# Shaping a minibinder for 8-oxo-dGTP diphosphatase

The target, 8-oxo-dGTP diphosphatase from Actinomycetes: MPNQIIVAGAIIADCTLLVAQRDRPPELAGRWELPGGKVRAGETEPEALARELAEELGVEVAVGERLGGDIDLDSTATLRAYRVELIGGRPHPREHRALRWVTAAELHAVDWVPADRGWLAALADAL

The starting minibinder, 79 residues long: RRPKYIRYKYRSKDMPLDFVVPADAVERFKEFVKEKIEKYKDNEKIRRRYEKMLELVELGEEEGGEGEEKVVEINEEEQ

A model of the two together, with the target as the first chain:
Amino acid sequence: MPNQIIVAGAIIADCTLLVAQRDRPPELAGRWELPGGKVRAGETEPEALARELAEELGVEVAVGERLGGDIDLDSTATLRAYRVELIGGRPHPREHRALRWVTAAELHAVDWVPADRGWLAALADAL
Amino acid sequence: RRPKYIRYKYRSKDMPLDFVVPADAVERFKEFVKEKIEKYKDNEKIRRRYEKMLELVELGEEEGGEGEEKVVEINEEEQ
Repeated sequence: MPNQIIVAGAIIADCTLLVAQRDRPPELAGRWELPGGKVRAGETEPEALARELAEELGVEVAVGERLGGDIDLDSTATLRAYRVELIGGRPHPREHRALRWVTAAELHAVDWVPADRGWLAALADAL
Repeated sequence: RRPKYIRYKYRSKDMPLDFVVPADAVERFKEFVKEKIEKYKDNEKIRRRYEKMLELVELGEEEGGEGEEKVVEINEEEQ
């Protein structure tokens, strides 16, 4: 089966990280993630991430370097995180239940979507 | 027919950069970077990264570009 690339953004400002609370599906609702989404045909990964963040949060971003390693979601999808700079707009949860800015000290206490916990060391290092 | 995104690359052993900015957000990105340079003026490592980002963006404005994608790249040796 084709492997889907899912991109996620680590938006960091003032030594805090933006995390977004899932509203769906039921098994993940209420858990927190790095916001992002699927790469479409004809997009590069940074383009897809910039598009997803504009749609989900109403913000304009610059997409930087990869952050952390690939996370394989079973055999069907690979998650990749990128460092992201917030250059315009104020984040608003258009598709998420809530948004939260967290410090390095708060990272491990966040109720993460399980897969995203694989990035915690890299996120702590980036804060 | 302007590119939708501009990719900036700096080839360096110590401070590589590879970032993408929406083409219609370049001026806002420059303002953002200048604010970060001032904010982190006492943190040389962070400040130098933003200073190089600004240099790349300014180079891209001088070069112009057309087509679907634009890539602005410099090597450390060119400095």

The site centres on the target's strand residues Glu60 to Glu65 and Glu85 to Gly88, bordered by a helix carrying Pro46, Glu47, Ala50 and Arg51 and by Asp14 in a loop. It mixes acidic side chains with nonpolar patches. The binder approaches with strands 1 and 2 and helices 1 and 2.

Every structure here is a computed model, and every outcome is predicted from such models rather than measured. Each design adds a mutation to the running best, initially the starting sequence, and is compared with it.

## The end of strand 2 and the binder's helices

What does P22L do at the end of the binder's strand 2?

Prediction: The design is inferior by the score. Pro22 only grazes the target's Glu60, Val61 and Ile87, and leucine finds no lasting partner. Binder Val21 gains packing on target Ala62, while binder Asp24 and Ala25 leave Glu60. Proline may matter by shaping the adjoining loop.

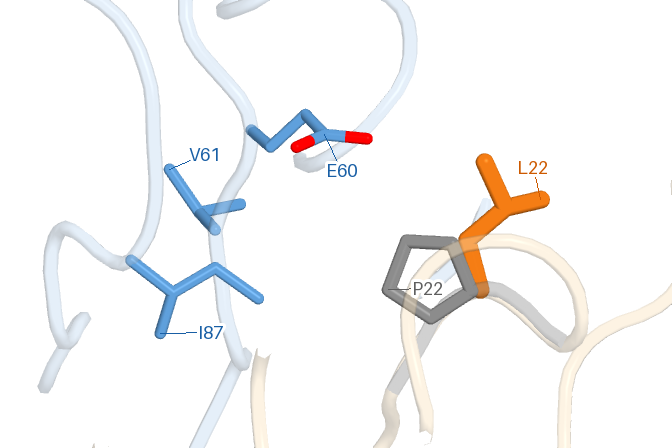
P22L, with the old side chain gray, the new one orange, and target Glu60, Val61 and Ile87 blue. The close-ups each come from a single predicted structure, whose polar contacts are dashed; some don't hold up in repeat predictions, and the text doesn't count them.

How does F32H fare in helix 1?

Prediction: Computed affinity rises, and this becomes the running best. Phe32 rests against the target's Glu85 and Ile87. Histidine still meets Ile87 and adds hydrogen bonds to Glu85 and the backbone of target Leu86. A polar ring seems to suit this mixed surface, even though binder Arg49 now lies near the like-charged target Arg83.

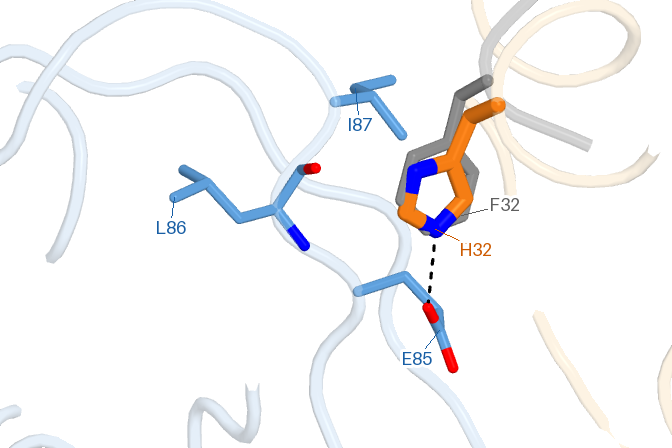
F32H beside target Glu85, Leu86 and Ile87.

Farther along helix 1, what follows from K39S?

Prediction: It is superior by the score and is carried forward with His32. Lys39 forms a salt bridge with target Asp14, whereas serine makes no steady contact. The contacts do not explain the gain, although exposed salt bridges often contribute little because water already solvates their charges well.

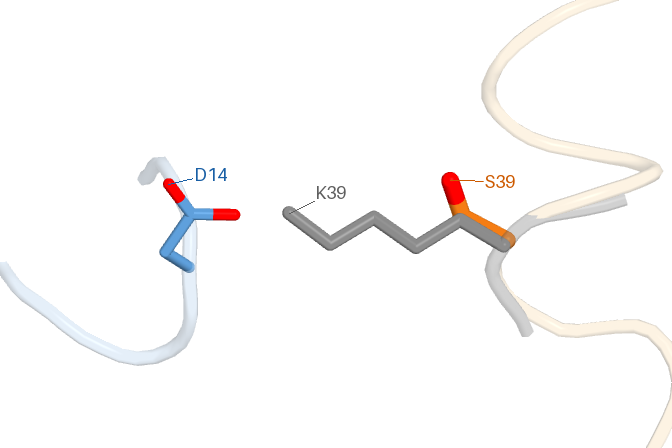
K39S with target Asp14.

What about Y50H in helix 2?

Prediction: Modelled affinity falls. Tyr50 both hydrogen-bonds to target Glu85 and lies against it, while histidine keeps only the bond. The larger ring's packing probably accounts for the difference.

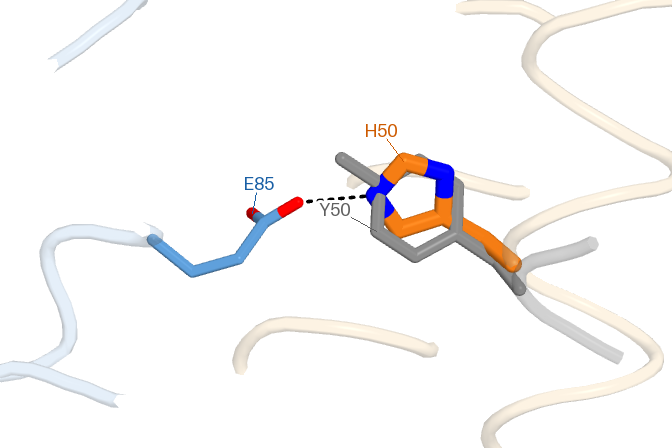
Y50H next to target Glu85.

## Strand 2 and the face of helix 1

Does D18N, which removes a charge from strand 2, change anything?

Prediction: The score is about level, and Asp18 stays. Aspartate skims the target's Val63, Gly64 and Glu65, and asparagine makes a backbone hydrogen bond with Glu65. Neither that bond nor the neutral side chain brings a clear benefit.

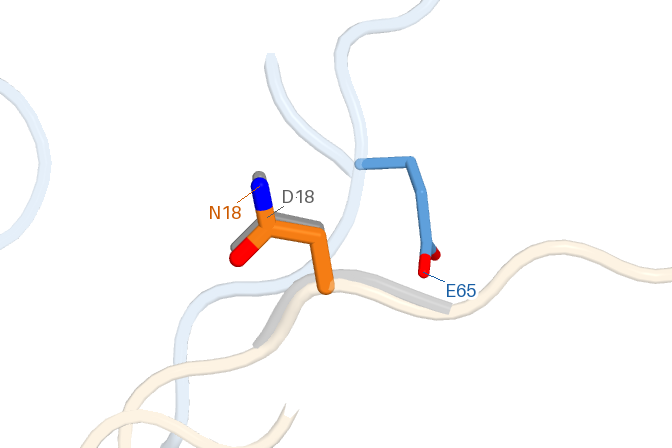
D18N alongside target Glu65.

What happens when H32F restores the original ring?

Prediction: The reversal is inferior by the score. Phenylalanine still packs against target Glu85 and Ile87, but its ring cannot make the hydrogen bonds to Glu85 and the Leu86 backbone. Binder Tyr50 also loses its packing on Glu85. This again suggests a preference for a ring that can hydrogen-bond.

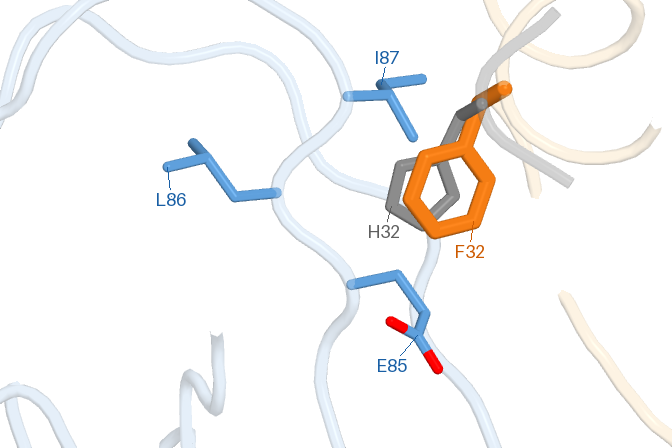
H32F among target Glu85, Leu86 and Ile87.

How does strand 2 respond to V20K?

Prediction: Expected affinity falls. Like valine, lysine contacts target Pro46 and pairs backbone to backbone with target Val63. Binder Tyr5 loses its packing on target Glu47, which gains a salt bridge with binder Arg2. New contacts also join binder Pro22 to target Ile87 and binder Lys36 to the backbone of target Ile12. Valine's branched, strand-favoring shape may be worth more than these additions.

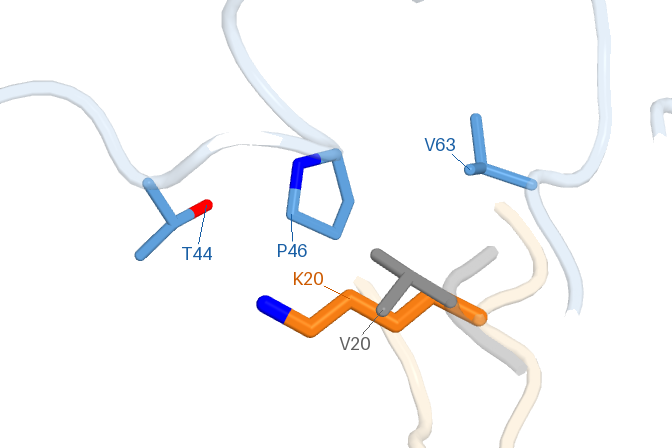
V20K with target Thr44, Pro46 and Val63.

And R28Y, near the start of helix 1?

Prediction: This design is far inferior by the score. Arg28 forms a salt bridge with target Glu60, while tyrosine merely brushes target Ile87. Binder His32 also loses its bond to the target's Leu86 backbone. The likely cost is giving up a charge pair with almost nothing in exchange.

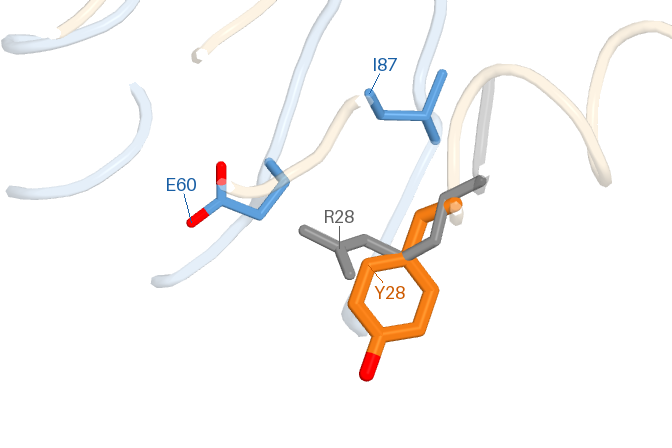
R28Y near target Glu60 and Ile87.

## Along strand 2

What does F19P do in the middle of the strand?

Prediction: Computed affinity falls steeply. Phe19 has only glancing contact with target Val63 and Gly64, yet the variant cannot be placed on the target with confidence. Proline lacks a backbone NH and restricts the chain, so it may distort the strand that presents binder Val20.

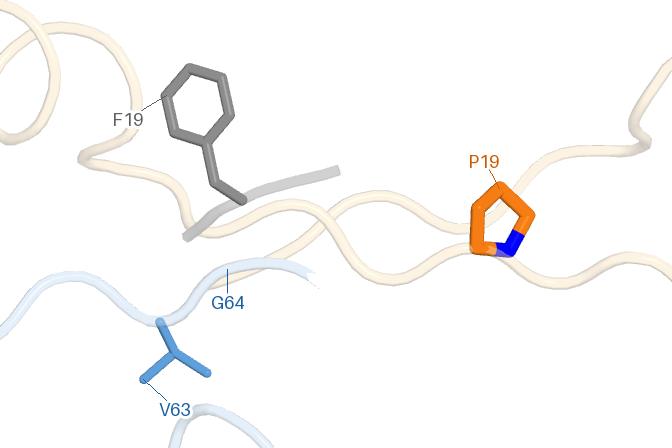
F19P laid onto the earlier design's pose, with target Val63 and Gly64.

How does L17H compare with the running best?

Prediction: By the score, it is inferior. Both side chains scarcely reach target Glu65. Elsewhere, binder Arg49 gains a salt bridge with target Glu85, and binder His32 loses its bond to target Leu86. Contacts at position 17 itself leave the result unexplained.

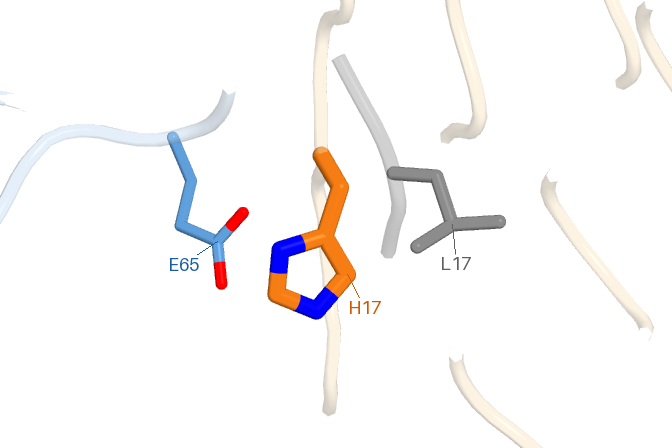
L17H beside target Glu65.

One residue along, what comes of D18P?

Prediction: Modelled affinity falls. Proline keeps the same faint contact with target Val63, Gly64 and Glu65, while the bond from binder His32 to target Leu86 disappears. Since asparagine is tolerated here, backbone restriction is a likelier cause than loss of charge.

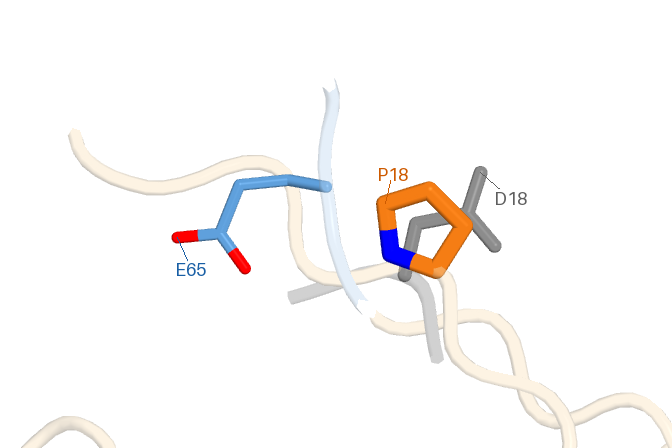
D18P next to target Glu65.

What if V21A shortens a side chain on this strand?

Prediction: The result is far inferior by the score. Alanine settles against target Ala62, which valine only grazes, and binder Pro22 gains packing on target Glu60. These contacts do not explain the drop. Valine may help the binder hold its own structure.

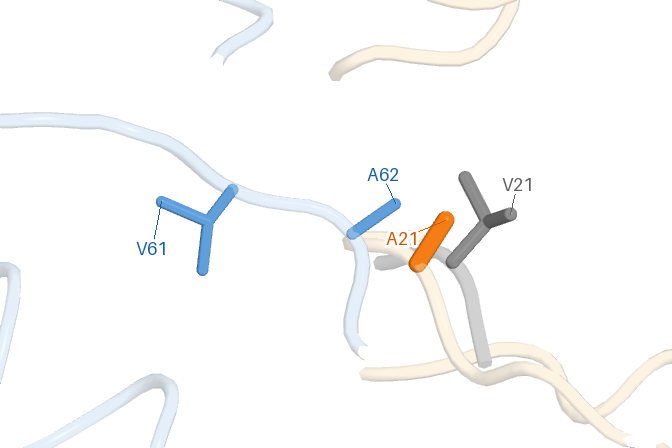
V21A with target Val61 and Ala62.

## Around the target's Ile87 and its bordering helix

What is the effect of F29L in helix 1?

Prediction: Expected affinity rises, and Leu29 joins His32 and Ser39 in the running best. Phe29 covers target Ala62 and Ile87. Leucine keeps Ile87, and binder Val21 now packs against Ala62, so the smaller side chain may let the surfaces fit better. The bond from binder His32 to target Leu86 is lost here too, so its loss does not always signal an inferior design.

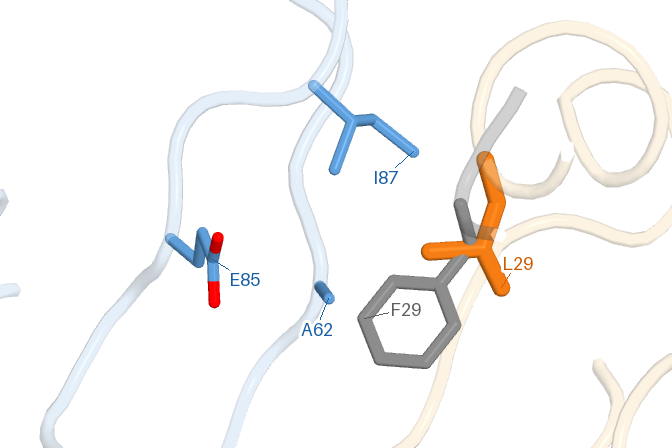
F29L among target Ala62, Glu85 and Ile87.

Back at the end of strand 2, how does P22Y fare?

Prediction: There is a large fall in computed affinity. Pro22 now lightly touches target Ala50 and Val61. Tyrosine packs against Ala50, and binder Lys4 gains a salt bridge with target Glu47. As with leucine, losing proline's backbone shape may outweigh the added contacts.

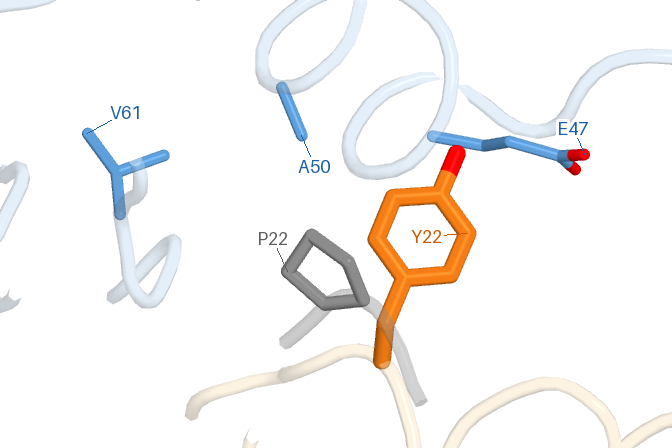
P22Y near target Glu47, Ala50 and Val61.

What does a larger ring do in H32W?

Prediction: The designs are roughly tied by the score, and His32 remains. Tryptophan keeps the packing on target Glu85 and Ile87 but hydrogen-bonds to the Leu86 backbone instead of Glu85. Binder Tyr50 loses both its bond and its packing with Glu85. Tryptophan shares histidine's ring NH, which may explain why it is tolerated where phenylalanine is inferior.

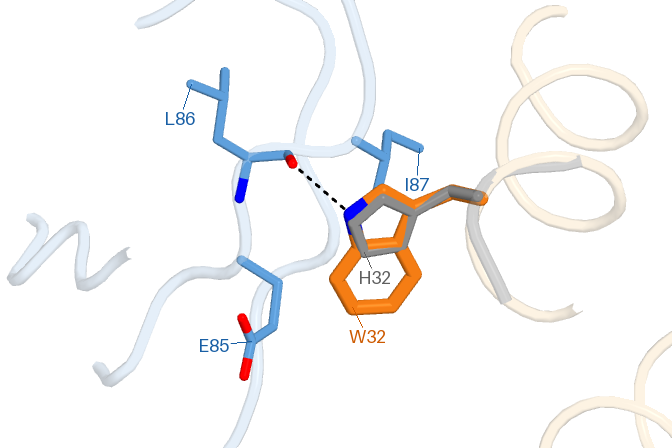
H32W beside target Glu85, Leu86 and Ile87.

On strand 1, what follows from Y5W?

Prediction: Modelled affinity falls. Tyr5 lies against target Glu47 and hydrogen-bonds to its backbone. Tryptophan bonds to the Glu47 side chain instead and extends the packing to target Ala50. Binder His32 regains its bond to target Leu86, and binder Tyr40 bonds to target Asp14. Tyrosine's backbone bond may be the better fit, but the contacts give no clear explanation.

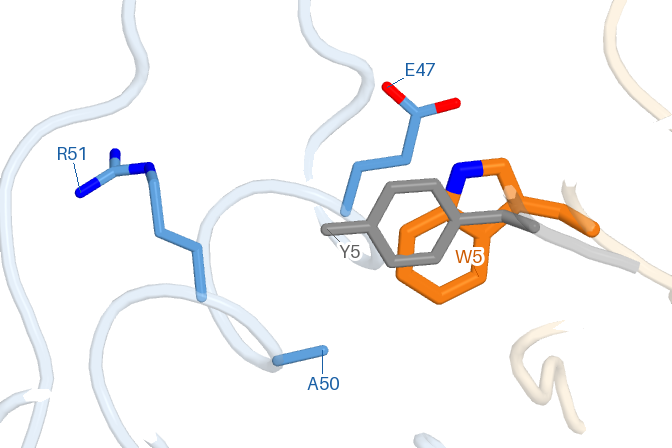
Y5W with target Glu47, Ala50 and Arg51.

What does R28Y do with Leu29 as its neighbor?

Prediction: Expected affinity is about unchanged, and Arg28 stays. Arginine now packs against target Ile87 and Gly88 as well as bridging to Glu60. Tyrosine gives up the salt bridge but lies against Glu60, Ile87 and Gly88, while binder Pro22 gains packing on target Ala50. Only F29L separates this design from the earlier R28Y, so leucine apparently allows packing that compensates for the lost charge pair.

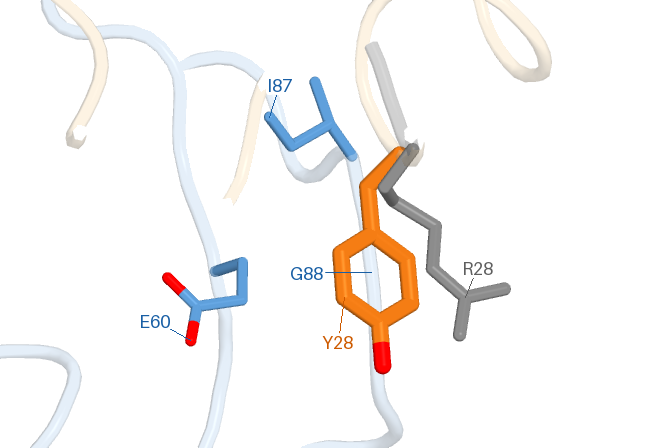
R28Y alongside target Glu60, Ile87 and Gly88.

## The whole interface

The overall best design is F32H+K39S+F29L, far superior to the start by the score, with a confidently predicted interface.

Its sequence: RRPKYIRYKYRSKDMPLDFVVPADAVERLKEHVKEKIESYKDNEKIRRRYEKMLELVELGEEEGGEGEEKVVEINEEEQ

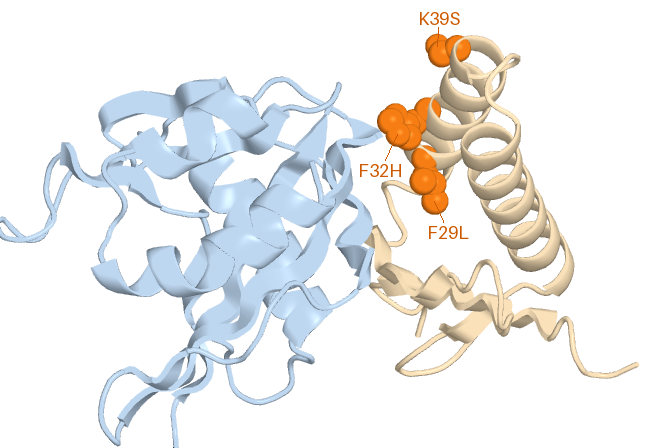
The final complex, with the target pale blue, the binder pale orange, and side chains that differ from the start as orange spheres.

What, then, does this target want from a binder? On the binder's strands, the predictions favor Val20 against target Pro46 with its backbone paired to Val63, Val21 against target Ala62, and Tyr5 at target Glu47. They also favor keeping Leu17, Phe19 and Pro22, despite their sparse contact with the target.

On the binder's helices, they favor leucine over phenylalanine at 29 against target Ile87, and a hydrogen-bonding ring at 32 together with tyrosine at 50 against target Glu85. Arginine at 28 complements target Glu60, with tyrosine comparable only beside Leu29. Serine is preferred to lysine at 39.

The predictions argue against proline at binder positions 18 or 19, lysine at 20, alanine at 21, leucine or tyrosine at 22, histidine at 17 or 50, and tryptophan at 5. Several of these add contacts while predicted affinity falls, so a new contact should be weighed against what the mutation may do to the binder's shape.